# Varying a nanobody against the MGS-like domain of carbamoyl phosphate synthase

The surface this nanobody covers combines strands, loops and helices, with hydrophobic side chains lying among acidic and basic ones. It belongs to the MGS-like domain of the carbamoyl phosphate synthase large chain from *Macrococcus caseolyticus*. All structures and binding changes described here come from computation, and none was measured.

Target sequence: LQVKDHGTVLITVADKDKAEALGLAKRFHEVGYRIMATSGTAKLLKENDIPVVEVSKIGNEFNLLDVIRDGHVQIVINTMTKGKQIERDGFQIRRDSVDNGVPCLTSLDTARALLEVIESMTFNMNQM

Starting nanobody: QVQLQESGGGLVQAGGSLRLSCAASGSISDIILMGWYRQAPGKEREFVAGITSSGSTKYADSVKGRFTISRDNDTVYLQMNSLKPEDTAVYYCAALLLPSPSSTDDGKYWGQGTQVTVSS

Here is the predicted structure of the unmutated complex.
Amino acid sequence: LQVKDHGTVLITVADKDKAEALGLAKRFHEVGYRIMATSGTAKLLKENDIPVVEVSKIGNEFNLLDVIRDGHVQIVINTMTKGKQIERDGFQIRRDSVDNGVPCLTSLDTARALLEVIESMTFNMNQM
Amino acid sequence: QVQLQESGGGLVQAGGSLRLSCAASGSISDIILMGWYRQAPGKEREFVAGITSSGSTKYADSVKGRFTISRDNDTVYLQMNSLKPEDTAVYYCAALLLPSPSSTDDGKYWGQGTQVTVSS
């Protein structure tokens, strides 16, 4: 497992999840992941001195779907709030992630579990 | 830590053509997309065209069919044909980079802009 510069996680989560996502983002950063996020999440990460690239929500200019399709993201964390537009966007994100072989984690508990595995791999590499 | 240098702007009559160039230097290996935005006096900056590292392109509806974006290594070009007075604006090159693990910047970089003026 190569840790250095080998992964980018895209974080786009509901407002209620942003505080918990901040903690996960910090841990992803500490193990060497690069972070992309949509505007509200990106603002929170920047305010907490976590390096992040802001990517636009789905729309007419380049946005998060384009970044996924172009192969720049290895993990997607997308939690959703209720609403027809929000559900449509989340469906597109999940579909494009699957189509491009990118794990799309829809709960923070699942994201934390994956992160714990990654952290264990990183720790074992550093102990070698 | 990317620097963007635009060139190719100027004055042209309606119906004419211009080719804008944007050369990127610095930490260019992390560039994931480059593109062009424009800002007319009294208006907000708007998206014009963009190209990803894999070569996928996207255009604003107002320029589709008239403008072509292309990329050669670290230089992005915007071929502007059939120019209209409405295309008059300062054109800005933009790049989006993967974040550096040691940097807190947002990974968005802008050139200084080049003026395009289309006279009727």

Residues are numbered sequentially along each chain, without an antibody numbering scheme. Each trial makes a mutation in the running best, initially the starting nanobody, and is judged against it.

## Trial 1: Lys58Arg

Binder Lys58, in CDR2, forms a salt bridge with target Asp66, hydrogen-bonds to the backbone of Glu61, and lies against Glu61 and Phe62. Arginine here is predicted to be neutral and is not kept. It retains the salt bridge and moves the backbone bond to target Gly59, but also approaches target Arg69, whose like charge may offset any benefit.

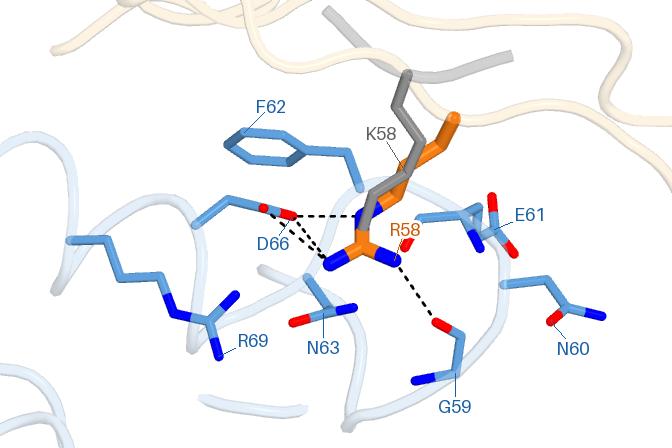
Lys58Arg near target Gly59, Glu61, Asp66 and Arg69, with the old side chain gray, the new one orange and target residues blue. Here and below, any dashes link polar atoms that lie close in one sampled model; a bond that most other predictions lack is treated as absent in the text.

## Trial 2: Pro99Leu

In CDR3, binder Pro99 rests against target Val53 and makes a backbone hydrogen bond to Arg34. The calculation has no real preference between leucine and proline, so proline stays. Leucine preserves the bond but loses the Val53 contact, suggesting that this contact contributes little.

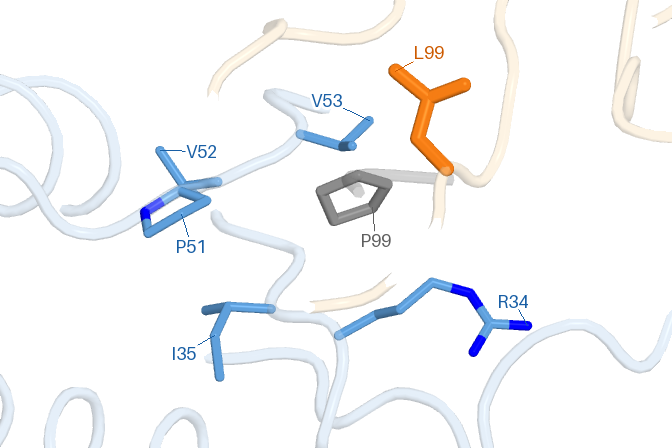
Pro99Leu beside target Arg34 and Val53.

## Trial 3: Thr52Tyr

Binder Thr52, in CDR2, touches target Phe62 and Asp70 and hydrogen-bonds to the latter. Tyrosine brings a large predicted loss and is discarded. The model cannot place this variant reliably, so its contacts are unknown. Plausibly, the ring is too bulky for a site that fits threonine.

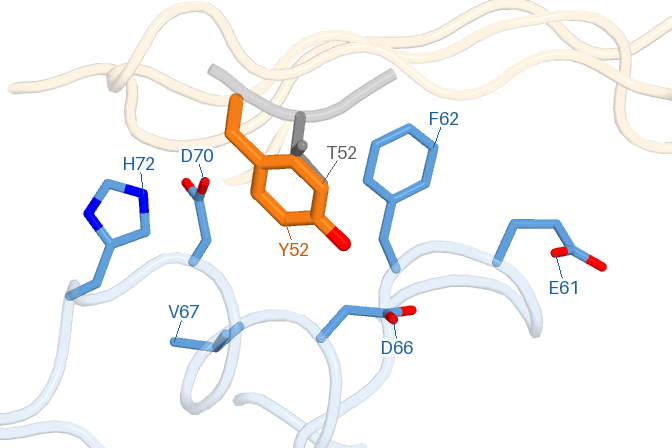
Thr52Tyr with target Phe62, Asp66 and Asp70.

## Trial 4: Pro99Ile

Isoleucine now replaces binder Pro99, the residue touching target Val53 and bonding through its backbone to Arg34. The mutation is predicted to be harmless but no improvement, and is left behind. Isoleucine leans on Arg34 without that bond, and binder Pro101 loses its backbone bond to target His29. Neither bond appears essential.

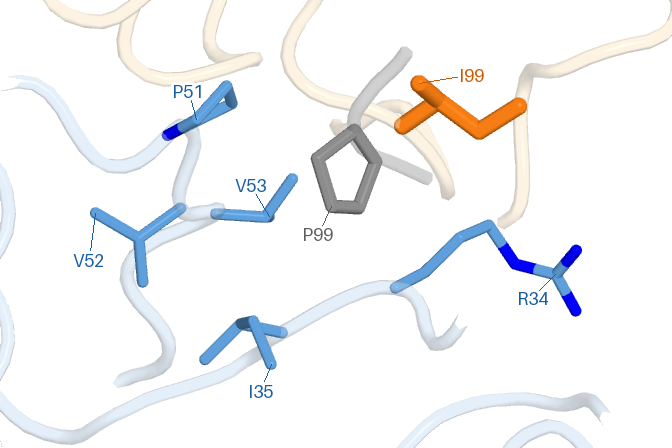
Pro99Ile next to target Arg34 and Val53.

## Trial 5: Leu98Ala

Binder Leu98, also in CDR3, lies against target Arg34. By the model, the alanine variant is about as likely to bind, and leucine remains. Alanine only grazes target Val53, but binder Pro99 gains contact with target Met36, which may compensate for the shortened side chain.

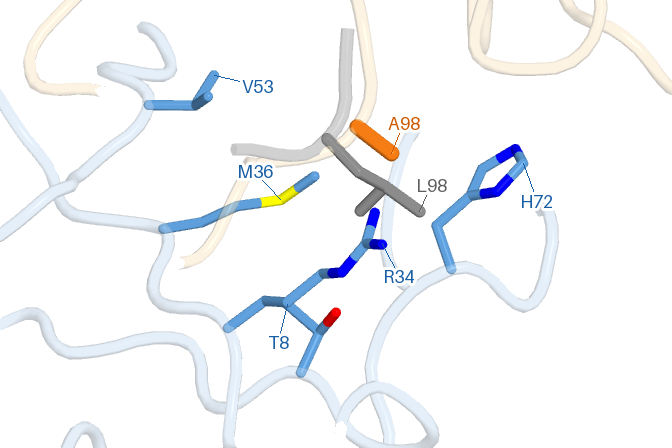
Leu98Ala among target Thr8, Arg34, Met36 and Val53.

## Trial 6: Ser53Gln

Binder Ser53, in CDR2, hydrogen-bonds to target Asp70 and His72, and also bonds to Asp70 through its backbone. Glutamine is predicted to be beneficial and enters the running best. It keeps the backbone bond and trades the side-chain bonds for packing against His72, while binder Lys108 comes to touch target Glu54. Covering more of the histidine ring may account for the gain.

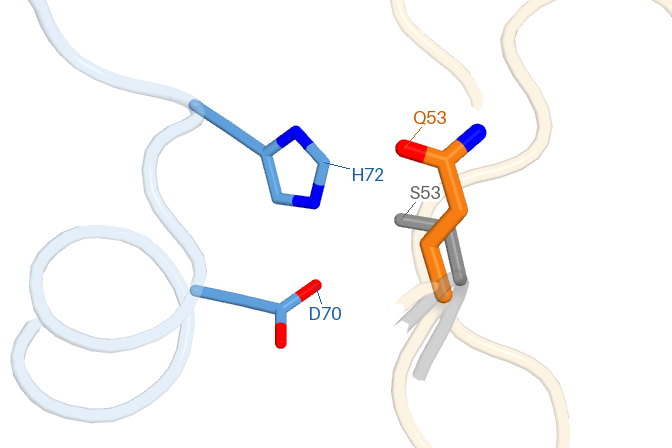
Ser53Gln facing target Asp70 and His72.

## Trial 7: Ile32Leu

In the running best, binder Ile32 of CDR1 sits against target His72. Leucine is disfavored by the calculation and is dropped. It still touches His72, but binder Leu98 loses target Met36, and binder Pro101 loses target Gly32 and Tyr33. Moving the side-chain branch may disturb how neighboring CDR3 settles.

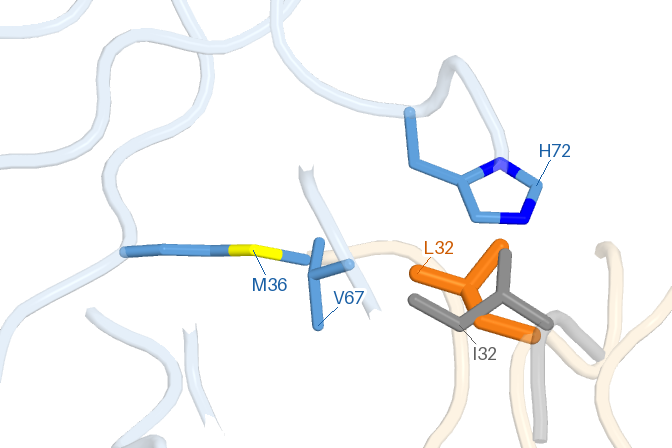
Ile32Leu near target Met36, Val67 and His72.

## Trial 8: Lys108Asp

Binder Lys108, in CDR3, contacts target Glu54. Reversing its charge with aspartate gives a predicted gain, and the mutation is carried forward. Asp108 lies against target Lys57, where a negative charge plausibly suits, although no salt bridge is modelled between them.

More distant changes may contribute too. Binder Asp30 gains a salt bridge to target Arg34, binder Ile32 reaches target Met36, and binder Tyr37 bonds to the backbone of target Ile58. Meanwhile, binder Pro99 and Pro101 lose their backbone bonds to the target.

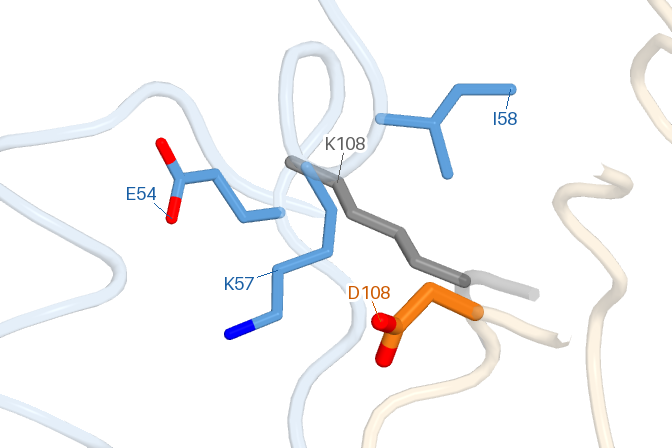
Lys108Asp alongside target Glu54, Lys57 and Ile58.

## Trial 9: Asp30Glu

Binder Asp30, in CDR1, now forms a salt bridge with target Arg34. Lengthening it to glutamate is predicted to be helpful, and this variant becomes the running best. Glu30 keeps the bridge and also reaches target His72, both touching it and hydrogen-bonding to it. The extra methylene seems to let one acidic side chain serve both partners. Binder Tyr37 also gains a hydrogen bond to target Glu61.

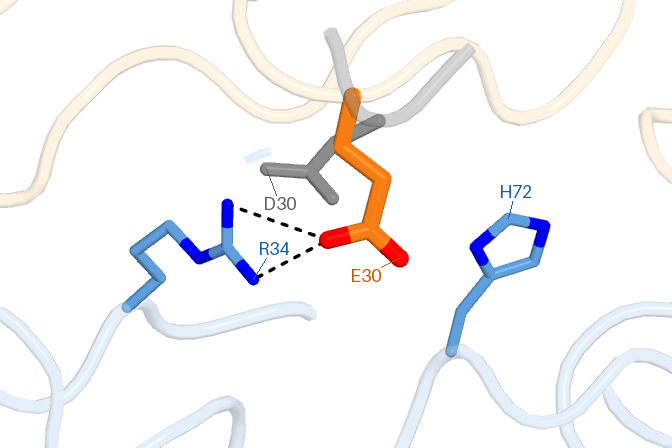
Asp30Glu with target Arg34 and His72.

## Trial 10: Ile32Leu

Binder Ile32 now touches both target Met36 and His72, and leucine is tried in this setting. The result is far less likely to bind, by the model, so isoleucine stays. Leucine keeps both contacts, while others come and go across the interface: binder Tyr37 loses its bond to target Glu61, for example, and binder Leu98 leaves target Val53. The contacts do not explain so large a loss, though both leucine trials suggest that shape matters here.

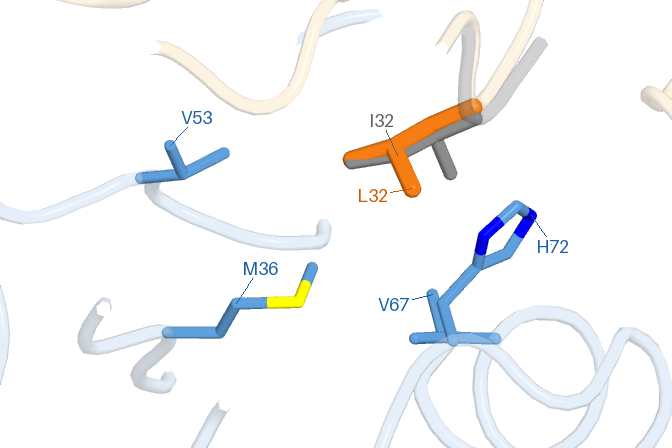
Ile32Leu among target Met36, Val53, Val67 and His72.

## Trial 11: Gln53Ser

Binder Gln53, which lies against target His72 and bonds through its backbone to Asp70, is returned to serine. The reversal is predicted to be neutral, and glutamine is retained. Serine hydrogen-bonds to His72, while binder positions 53 and 54 lose their backbone bonds to Asp70. Glutamine's earlier advantage evidently depends on context, perhaps because binder Glu30 now also covers His72.

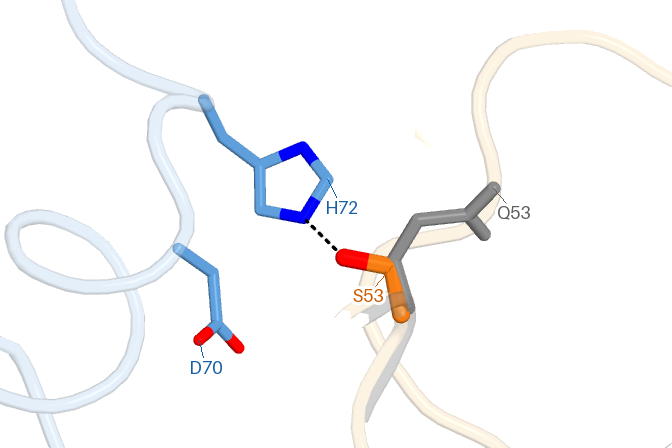
Gln53Ser beside target Asp70 and His72.

## Trial 12: Ala94Lys

At the base of CDR3, binder Ala94 makes only faint contact with target Ile58. Lysine is predicted to be highly deleterious and is rejected. It finds no lasting partner on the target, while binder Glu30 loses target His72 and binder Ile32 loses target Met36. A long, charged side chain near hydrophobic Ile58 probably disrupts the fit.

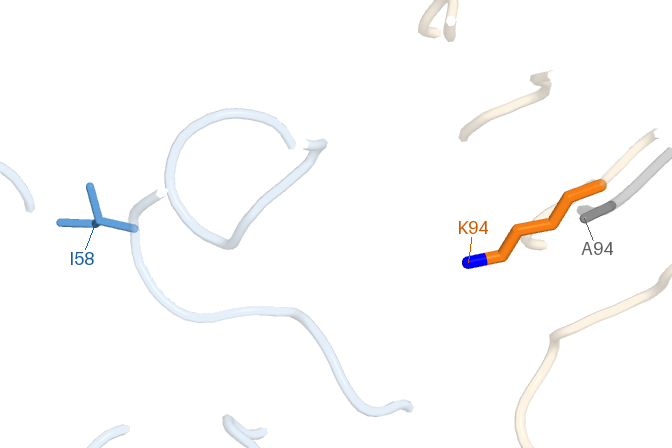
Ala94Lys near target Ile58.

## Trial 13: Ser54Arg

Binder Ser54, in CDR2, hydrogen-bonds to target Asp70 through both side chain and backbone. Arginine yields neither a predicted gain nor a loss, so serine remains. It keeps the backbone bond, lies along Asp70, and bonds to the target backbone at Arg69 and Asp70. No salt bridge forms, and the cost of ordering a flexible side chain may cancel the new contacts.

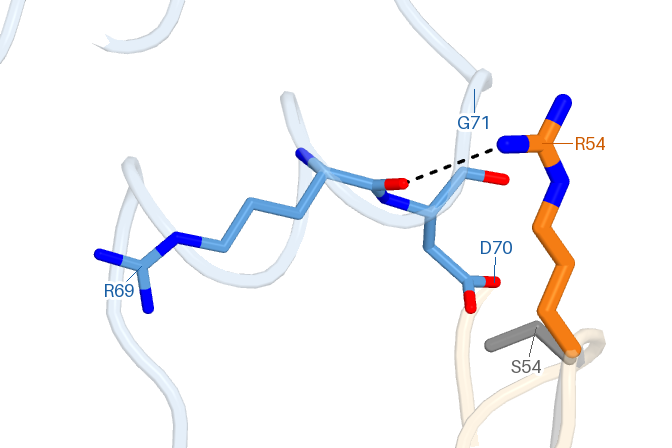
Ser54Arg with target Arg69, Asp70 and Gly71.

## Trial 14: Glu30Gln

Binder Glu30 pairs with target Arg34 and also touches and hydrogen-bonds to His72. Glutamine, similar in size but uncharged, is strongly disfavored by the calculation and is not adopted. It holds no stable contact with the target, and binder Leu98 loses target Thr8 and Val53. Together with Asp30Glu, this suggests that the position needs both charge and reach.

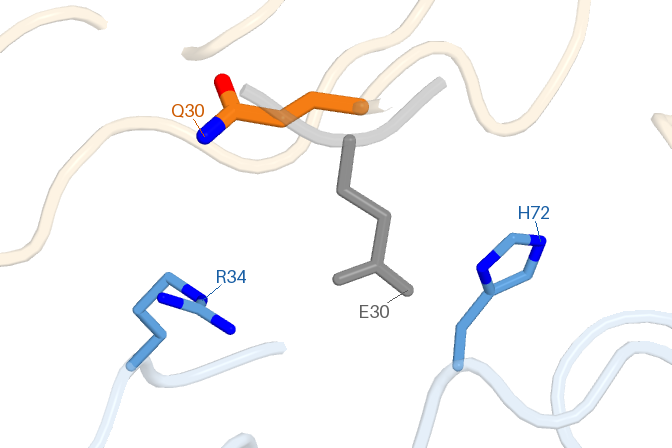
Glu30Gln facing target Arg34 and His72.

## Trial 15: Thr52Asn

Binder Thr52 still touches target Phe62 and hydrogen-bonds to Asp70. Asparagine is predicted to be very harmful, leaving the running best unchanged. As with tyrosine, no trustworthy binding arrangement emerges. Bulk alone is therefore an unlikely explanation: threonine's compact pairing of a methyl and a hydroxyl may be what suits these neighbors.

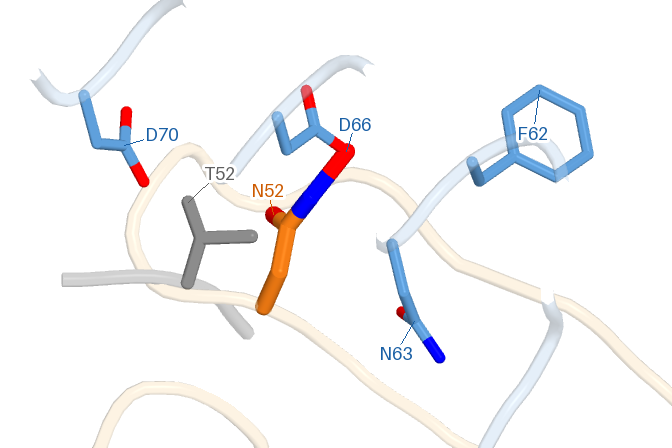
Thr52Asn near target Phe62, Asp66 and Asp70.

## The resulting design

The overall best carries Asp30Glu + Ser53Gln + Lys108Asp. It is far more likely to bind than the starting nanobody, by the model, and its interface is predicted with confidence.

Final nanobody: QVQLQESGGGLVQAGGSLRLSCAASGSISEIILMGWYRQAPGKEREFVAGITQSGSTKYADSVKGRFTISRDNDTVYLQMNSLKPEDTAVYYCAALLLPSPSSTDDGDYWGQGTQVTVSS

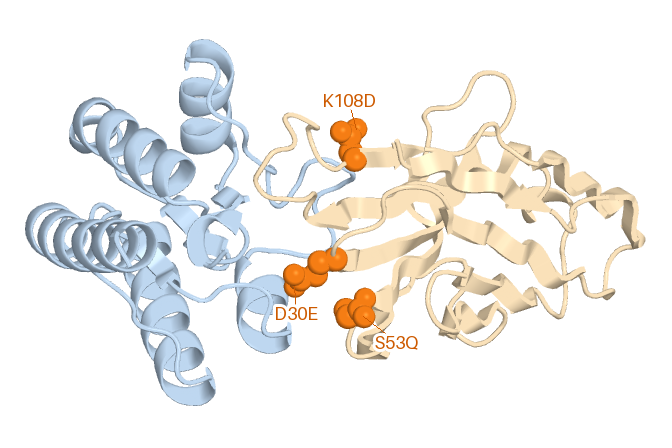
The whole final complex, with the target pale blue, the binder pale orange and the side chains that differ from the start shown as orange spheres.

## What this target wants from a binder

The predictions favor glutamate at binder position 30, spanning target Arg34 and His72; isoleucine at 32, against target Met36 and His72; and threonine at 52, meeting target Phe62 and Asp70. They also prefer aspartate to lysine at binder position 108, beside target Lys57.

Unmutated binder residues supply further modelled contacts. Leu33, Phe47, Leu96 and Trp110 cover the hydrophobic patch around target Ile58 and Phe62, Tyr37 bonds to target Glu61, and Asp106 forms salt bridges with target Lys46 and Lys57.

The calculation allows more freedom elsewhere in the binder: glutamine or serine at 53 in the final setting, serine or arginine at 54, and lysine or arginine at 58, opposite target Asp66. Positions 98 and 99 tolerate the nonpolar replacements tried in the starting design.

The predictions argue against removing the charge at binder position 30, using leucine at 32, replacing Thr52 with tyrosine or asparagine, and putting lysine in place of the small Ala94.